Binding a bacterial DUF4325 domain-containing protein

A tyrosine stands out at the binding site of this bacterial DUF4325 domain-containing protein, on a helix that mixes hydrophobic and charged side chains. The binder is a 63-residue minibinder with an N-terminal loop and two helices. All structures and outcomes here come from computation, not from measurement.

Target sequence: MKEMKLFSLTTSFAENKDLARDLRINEIAPALKNGKDVILDFEGVQAVTQSFIHALLSGLFREQGAVVLDKIKFKNCNENVKKIIEIVVDYMQESIS

Starting binder: QVNLRPASPARRLELGQFLLPQLMAMLGAGQPPEQPESDDEDDEDMRRLMRYRERMIQDVLNQ

In silico complex, binder last:
């Protein structure tokens, strides 16, 4: 299990897509390759952009398919953050083929 | 916390209703759609996400 507290990296507004891409490449994808669950903790994060969430998850669903749904957890999301995540994930799931 | 299962049709309409005010605010500010200047696959996929968002909003408007 790998748990990351995003507030320490993003502050209260998570908008930096380059940071999200770095987290995906350097932390999330390697943990998934090692068979670990990944927990993304949004405590303290008040808002996210769709580009941040997209960069954080881009390619993972395409490469690994539905198994990503079982391995990545999103914790402590407020309602707005939750809705943004749901939009991006719904898109990515519909795009899997 | 967050359920990653596919959204139901009703949930998709709720998500579209959430997105509609955001689009209206952007149009009121005169902000044009951002055009990526990259052949990166991630930028191309982001454009598809933006079109997906517009379809969700359009579904709300077609209710």
């Amino acid at each position: 299990m790998k748990e990351m507290k995003l507030f320490s990296l993003t502050t209260s507004f998570a908008e930096n897509k380059d940071l999200a891409r770095d987290l995906r490449i350097n932390e999330i994808a390697p943990a998934l390759k090692n068979g670990k669950d990944v927990i993304l903790d949004f405590e303290g994060v008040q808002a996210v952009t769709q580009s941040f969430i997209h960069a954080l998850l881009s390619g993972l669903f395409r490469e690994q398919g539905a198994v990503v749904l079982d391995k990545i957890k999103f914790k402590n999301c407020n309602e707005n953050v939750k809705k943004i995540i749901e939009i991006v994930v719904d898109y990515m799931q519909e795009s899997i083929s | 916390q967050v359920n990653l299962r596919p959204a139901s049709p009703a949930r998709r309409l709720e998500l579209g209703q959430f997105l509609l005010p955001q689009l209206m605010a952007m149009l009121g500010a005169g902000q044009p759609p951002e055009q990526p200047e990259s052949d990166d696959e991630d930028d191309e996929d982001m454009r598809r996400l933006m079109r997906y968002r517009e379809r969700m909003i359009q579904d709300v408007l077609n209710q």

Each mutant is made from, and compared with, the best binder so far, called the incumbent.

1. Q: Could you tell me whether Q1F with M46F improves affinity? A: No, predicted affinity is about steady, so the starting design remains the incumbent. On binder helix 2, Phe46 covers target Gln50, Ser51 and His54, just as methionine does. At the binder's tip, Phe1 rests on target Lys73 and Lys75, whereas glutamine only grazes the surface.

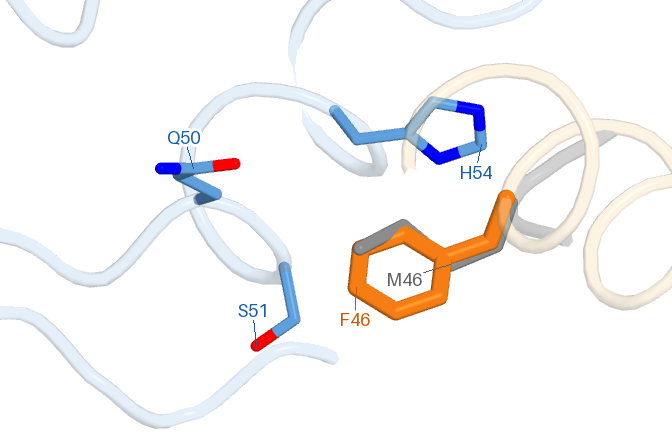
M46F beside target Gln50, Ser51 and His54, with the old side chain gray, the new one orange and target residues blue. Dashes in these pictures mark polar contacts in a single prediction; some don't hold up in repeat predictions, and the text doesn't count them.

2. Q: Do L49F and R53M bring about stronger binding than the incumbent's? A: Yes, stronger binding is predicted, and both carry forward. On binder helix 2, Phe49 keeps leucine's contacts with target His54, Val88 and Tyr91 and adds Gln50 and Ile87. Binder Met53 gives up arginine's hydrogen bond to target Gln50 but still lies against it and reaches Ile87. Fuller coverage of this largely hydrophobic patch probably helps, though neither mutation is tested alone.

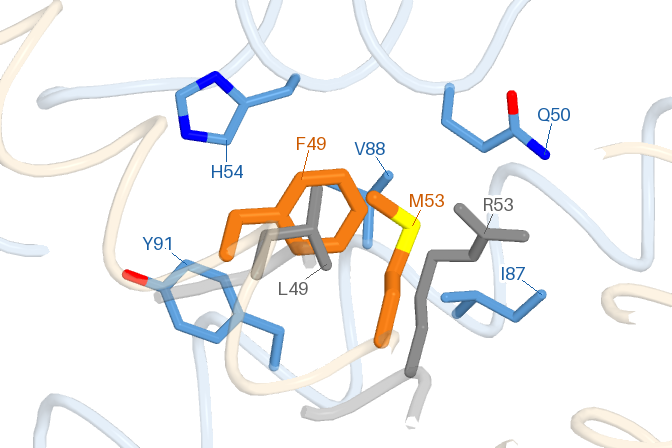
L49F and R53M with target Gln50, His54, Ile87, Val88 and Tyr91.

3. Q: P21E with E44R: keep or toss? A: Keep; modelled binding improves. Neither position, on binder helices 1 and 2 respectively, touches the target steadily before or after. Elsewhere, binder Glu34 gains a hydrogen bond to target Ser51, while binder Gln22 loses one to target Gln50. The contacts do not explain the gain.

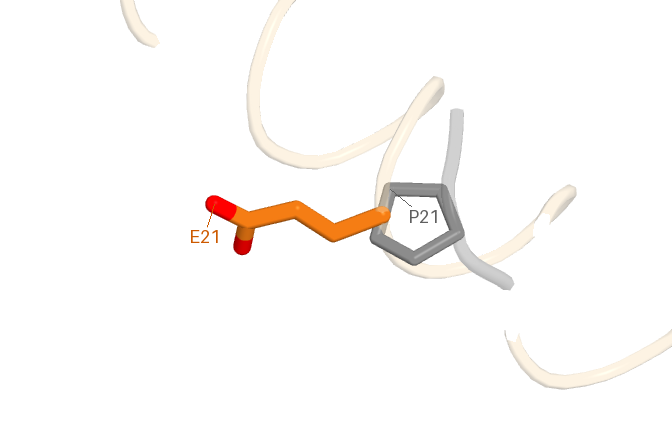
P21E, with no target residue near enough to draw.

4. Q: Would N3D, L15Y, M46F and M50R hurt how the binder sticks? A: No, they are predicted to help, and all join the incumbent. On binder helix 1, Tyr15 retains leucine's contacts with target Lys83, Glu86 and Ile87 and extends to Asp90. Binder Asp3 turns a glancing loop contact with target Glu86 into a backbone hydrogen bond. Binder Phe46 adds target Gln50, while position 50 of the binder still has no steady partner. Since M46F belongs to an earlier neutral mutant, the gain may lie with the others.

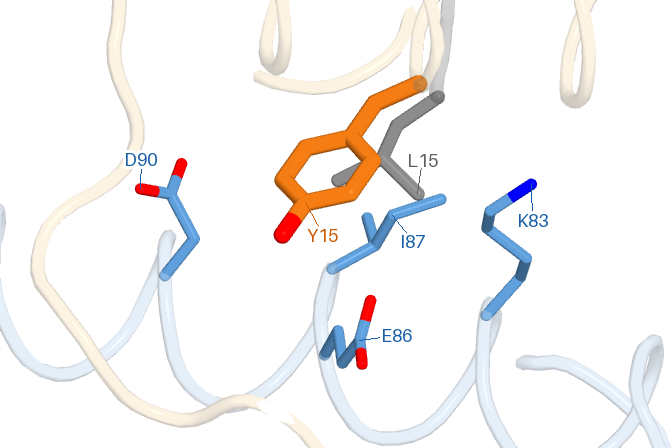
L15Y with target Lys83, Glu86, Ile87 and Asp90.

5. Q: May I ask whether D42H with F49W reduces the binder's hold? A: Yes, the predicted hold is greatly reduced, and the incumbent stays. On binder helix 2, His42 loses aspartate's salt bridges to target Arg21 and Arg24. Binder Trp49 keeps target Ile87 and Tyr91 but trades His54 and Val88 for Gln50. Lost charge pairing, an oversized ring or both could be responsible.

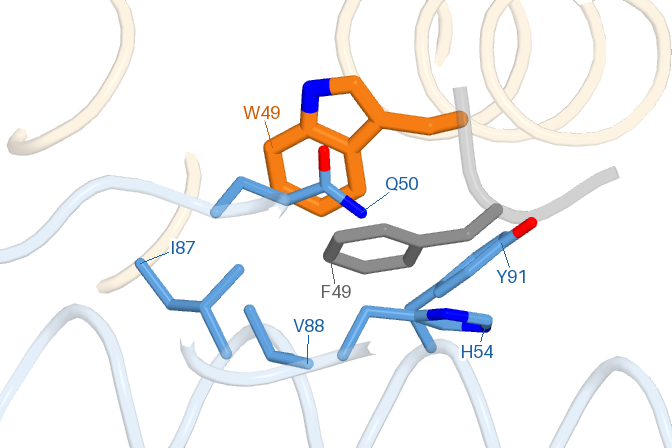
F49W with target Gln50, His54, Ile87, Val88 and Tyr91.

6. Q: Could you say whether L19P with E41D improves affinity? A: No, predicted affinity drops sharply, and both are discarded. In the incumbent, Leu19 leans on target Ile87, and binder Glu41 only brushes target Arg62. The mutant cannot be placed reliably, so its contacts are unknown. Proline, lacking a backbone amide hydrogen, may disrupt helix 1.

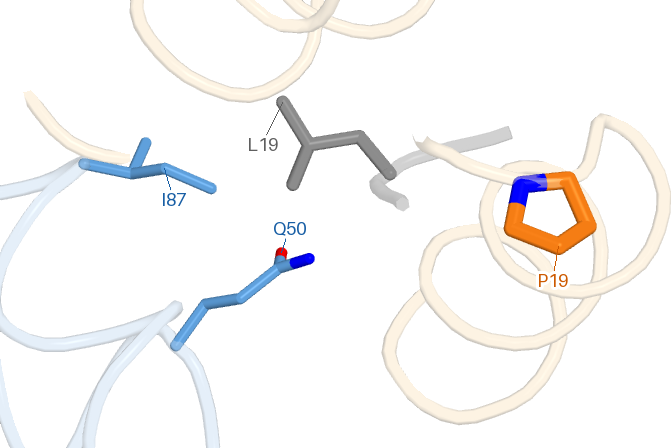
L19P laid onto the incumbent's pose, with target Gln50 and Ile87.

7. Q: Do R12H and F18M produce stronger binding? A: No, computed binding weakens greatly, so neither is kept. On binder helix 1, Arg12 forms salt bridges with target Asp90 and Glu94, whereas histidine only touches and hydrogen-bonds to Asp90. Binder Phe18 spans target Asn80, Lys83, Ile84 and Ile87, while methionine meets Lys83 alone. Both the charge and the broad ring plausibly matter.

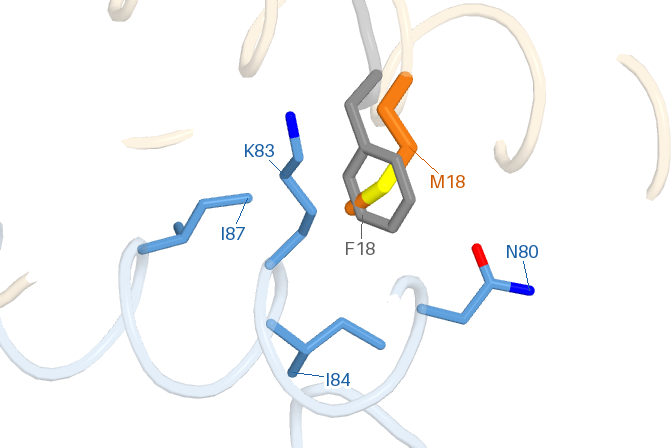
F18M with target Asn80, Lys83, Ile84 and Ile87.

8. Q: Y15E with L19Y: keep or toss? A: Toss; predicted binding is far worse. Binder Glu15 loses tyrosine's packing against target Lys83 and Glu86 and brings a negative charge near Asp90. Repulsion may explain why that aspartate loses its bonds to binder Arg12 and Tyr52. Binder Tyr19 also leaves target Ile87 for Gln50.

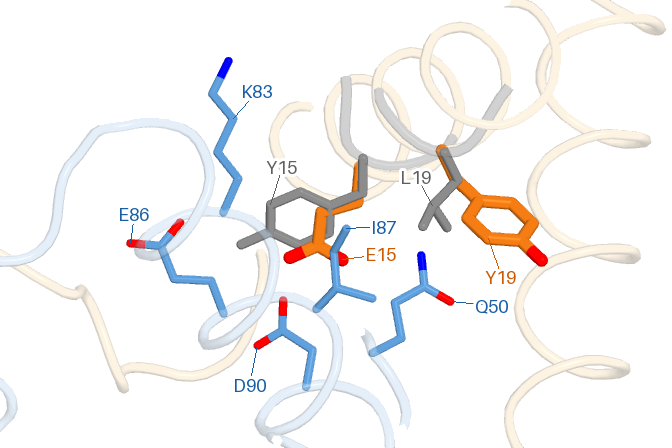
Y15E and L19Y with target Gln50, Lys83, Glu86, Ile87 and Asp90.

9. Q: Would F18H, R48L, F49M and Y52R hurt binding? A: Yes, they are predicted to hurt badly, and the incumbent stands. Binder His18 retains only target Lys83, and binder Met49 lets go of target Ile87. Binder Leu48, like arginine, scarcely meets target Tyr91. Binder Arg52 replaces tyrosine's hydrogen bond to target Asp90 with salt bridges to Asp90 and Glu94, which apparently cannot offset the lost packing.

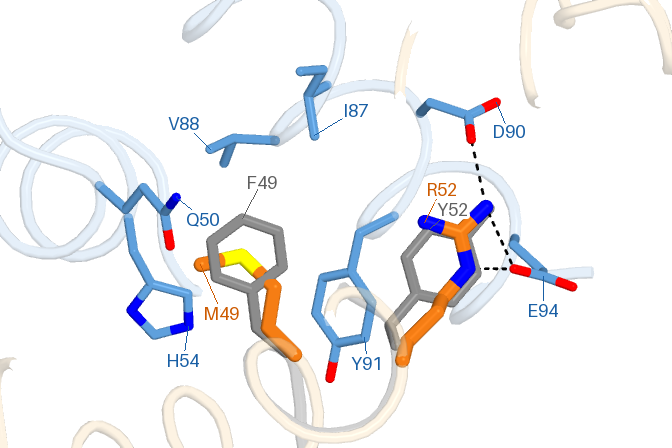
F49M and Y52R with target His54, Ile87, Val88, Asp90, Tyr91 and Glu94.

10. Q: If I may ask, do F18V and L19Q loosen the binder's hold? A: Yes, the modelled hold is much weaker, and both are dropped. The smaller binder Val18 reaches target Ile87 but no longer Asn80, Lys83 or Ile84. Binder Gln19 stays on target Ile87 and adds a hydrogen bond to Gln50. A diminished hydrophobic face on helix 1 is a likely cause.

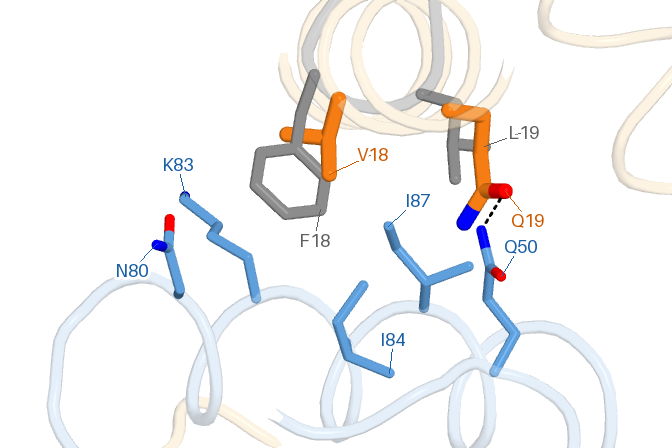
F18V and L19Q with target Gln50, Asn80, Lys83, Ile84 and Ile87.

11. Q: Could you tell me whether A7L improves affinity? A: Yes, predicted affinity improves, making this mutant the incumbent. Alanine hardly reaches target Asp90, whereas binder Leu7 nestles against it and makes a backbone hydrogen bond. Nearby, binder Val2 gains contact with target Cys77, and binder Leu4 and Pro6 engage target Gln93. This lone mutation earns the credit, perhaps by seating the whole N-terminal loop better.

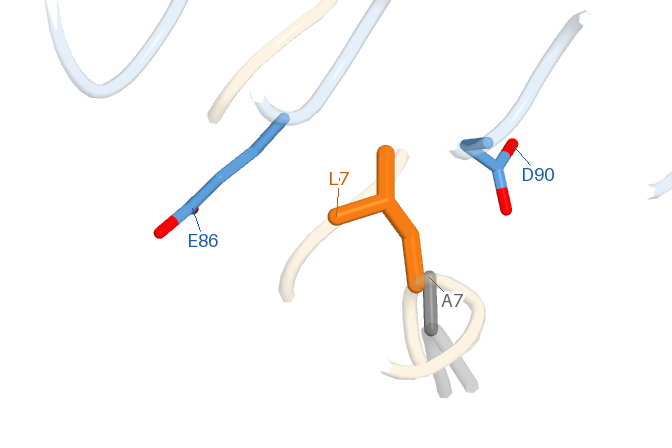
A7L with target Glu86 and Asp90.

12. Q: Do R5W and Y52K bring about stronger binding? A: No, binding is predicted to weaken greatly, so neither survives. Binder Lys52 keeps target Tyr91 and pairs with Glu94, but loses tyrosine's packing and hydrogen bond with Asp90. Binder Trp5 lies on target Leu69 and Gln93, where arginine makes little contact, yet binder Asp3, Leu4 and Pro6 all lose interactions. Either disturbance could be to blame.

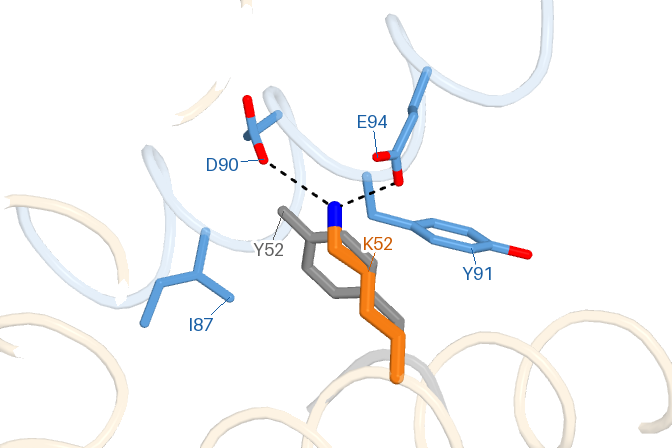
Y52K with target Ile87, Asp90, Tyr91 and Glu94.

13. Q: D3P, R5G, A25M and E34P: keep or toss? A: Toss; computed binding worsens greatly. Binder Pro3 touches target Glu86 without aspartate's backbone hydrogen bond, and binder Pro34 loses glutamate's bond to target Ser51. Binder positions 5 and 25 make little or no contact either way. Lost hydrogen bonds and altered loop flexibility may both contribute.

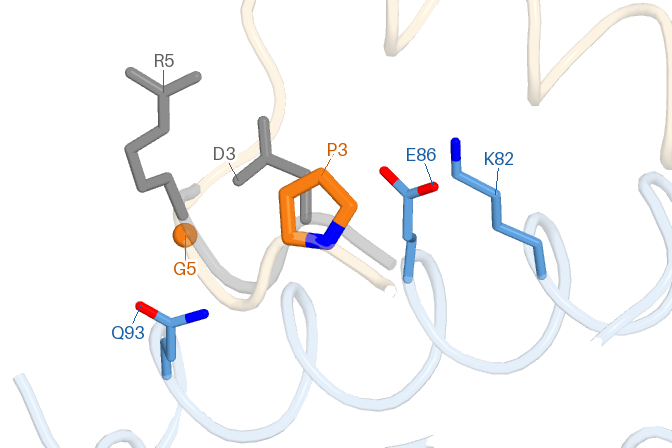
D3P and R5G with target Lys82, Glu86 and Gln93.

14. Q: Would R12P with F49D hurt how the binder sticks? A: Yes, severe harm is predicted, and the incumbent remains. No trustworthy bound arrangement emerges, so the reasons are guesses. Proline removes the helix 1 charge that pairs with target Asp90, and aspartate puts a charge where binder Phe49 meets target His54, Ile87, Val88 and Tyr91.

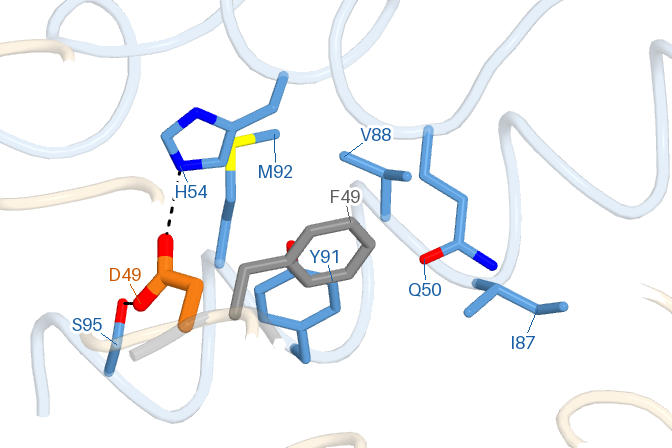
F49D with target residues including His54, Ile87, Val88 and Tyr91.

15. Q: May I ask whether R48K with F49R reduces the hold? A: Yes, the expected hold is far weaker, and both are rejected. Binder Lys48 rests on target Tyr91, as arginine does. Binder Arg49 hydrogen-bonds to target Ser51 but abandons Ile87 and Val88, suggesting that charge suits this patch poorly. Binder Asp42 also loses its salt bridges to target Arg21 and Arg24.

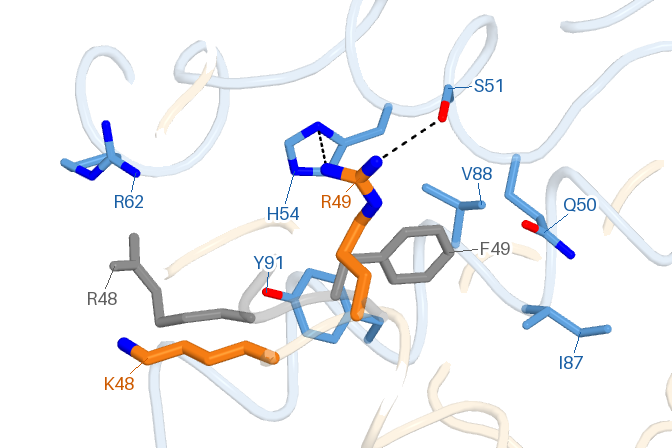
F49R and R48K with target Ser51, His54, Arg62, Ile87, Val88 and Tyr91.

16. Q: Could you say whether P6R, R12K, F18Q and Y52E improve affinity? A: No, predicted affinity falls steeply, and none is adopted. Binder Lys12 preserves the salt bridge to target Asp90, and binder Arg6 adds another. However, binder Gln18 holds only target Lys83, while binder Glu52 loses target Asp90 and sits near the like-charged Glu94. Lost aromatic packing and repulsion probably outweigh the added pairing.

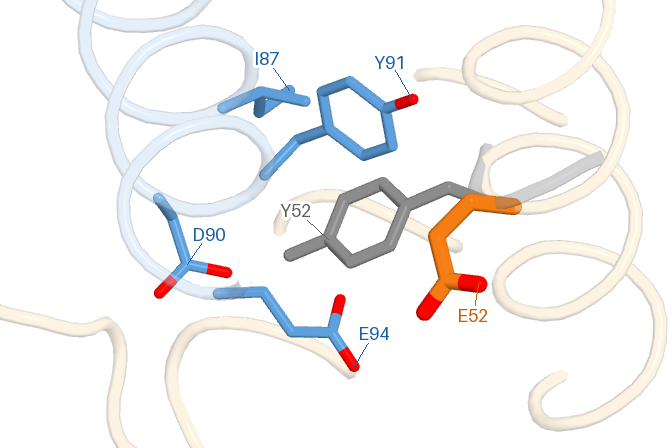
Y52E with target Ile87, Asp90, Tyr91 and Glu94.

The best design is mutant 11, predicted to bind far better than the start. It carries N3D, A7L, L15Y, P21E, E44R, M46F, L49F, M50R and R53M.

Final binder: QVDLRPLSPARRLEYGQFLLEQLMAMLGAGQPPEQPESDDEDDRDFRRFRRYMERMIQDVLNQ

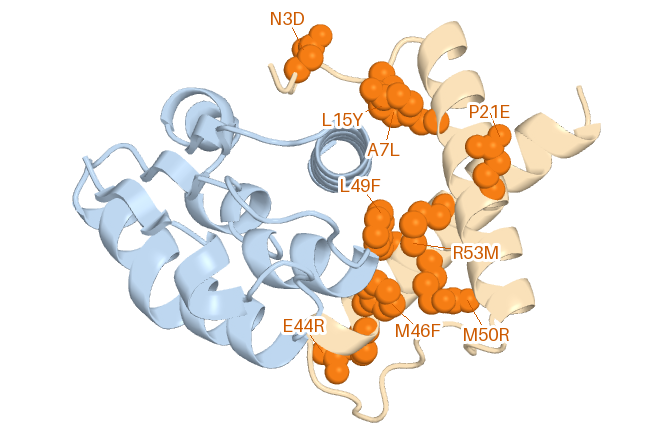
The final complex, with the target pale blue, the binder pale orange and side chains that differ from the start as orange spheres.

The predictions favor a hydrophobic face around target Ile87, Val88 and Tyr91, built from binder Phe18 and Phe49 with Tyr15, Leu19 and Tyr52. They also favor a closely seated N-terminal loop, with leucine at binder position 7 and its backbone hydrogen bonds intact. Around these, they favor complementary charges: binder Arg12 against target Asp90, and binder Asp42 against target Arg21 and Arg24.

The predictions disfavor smaller or polar residues at binder position 18, charge or tryptophan at 49, an acid at 15, charged replacements for Tyr52, and new prolines in helix 1 or at contacting loop positions. Added salt bridges do not rescue mutants that give up aromatic packing. Only A7L is tested alone, so the other preferences are inferences from combined mutations.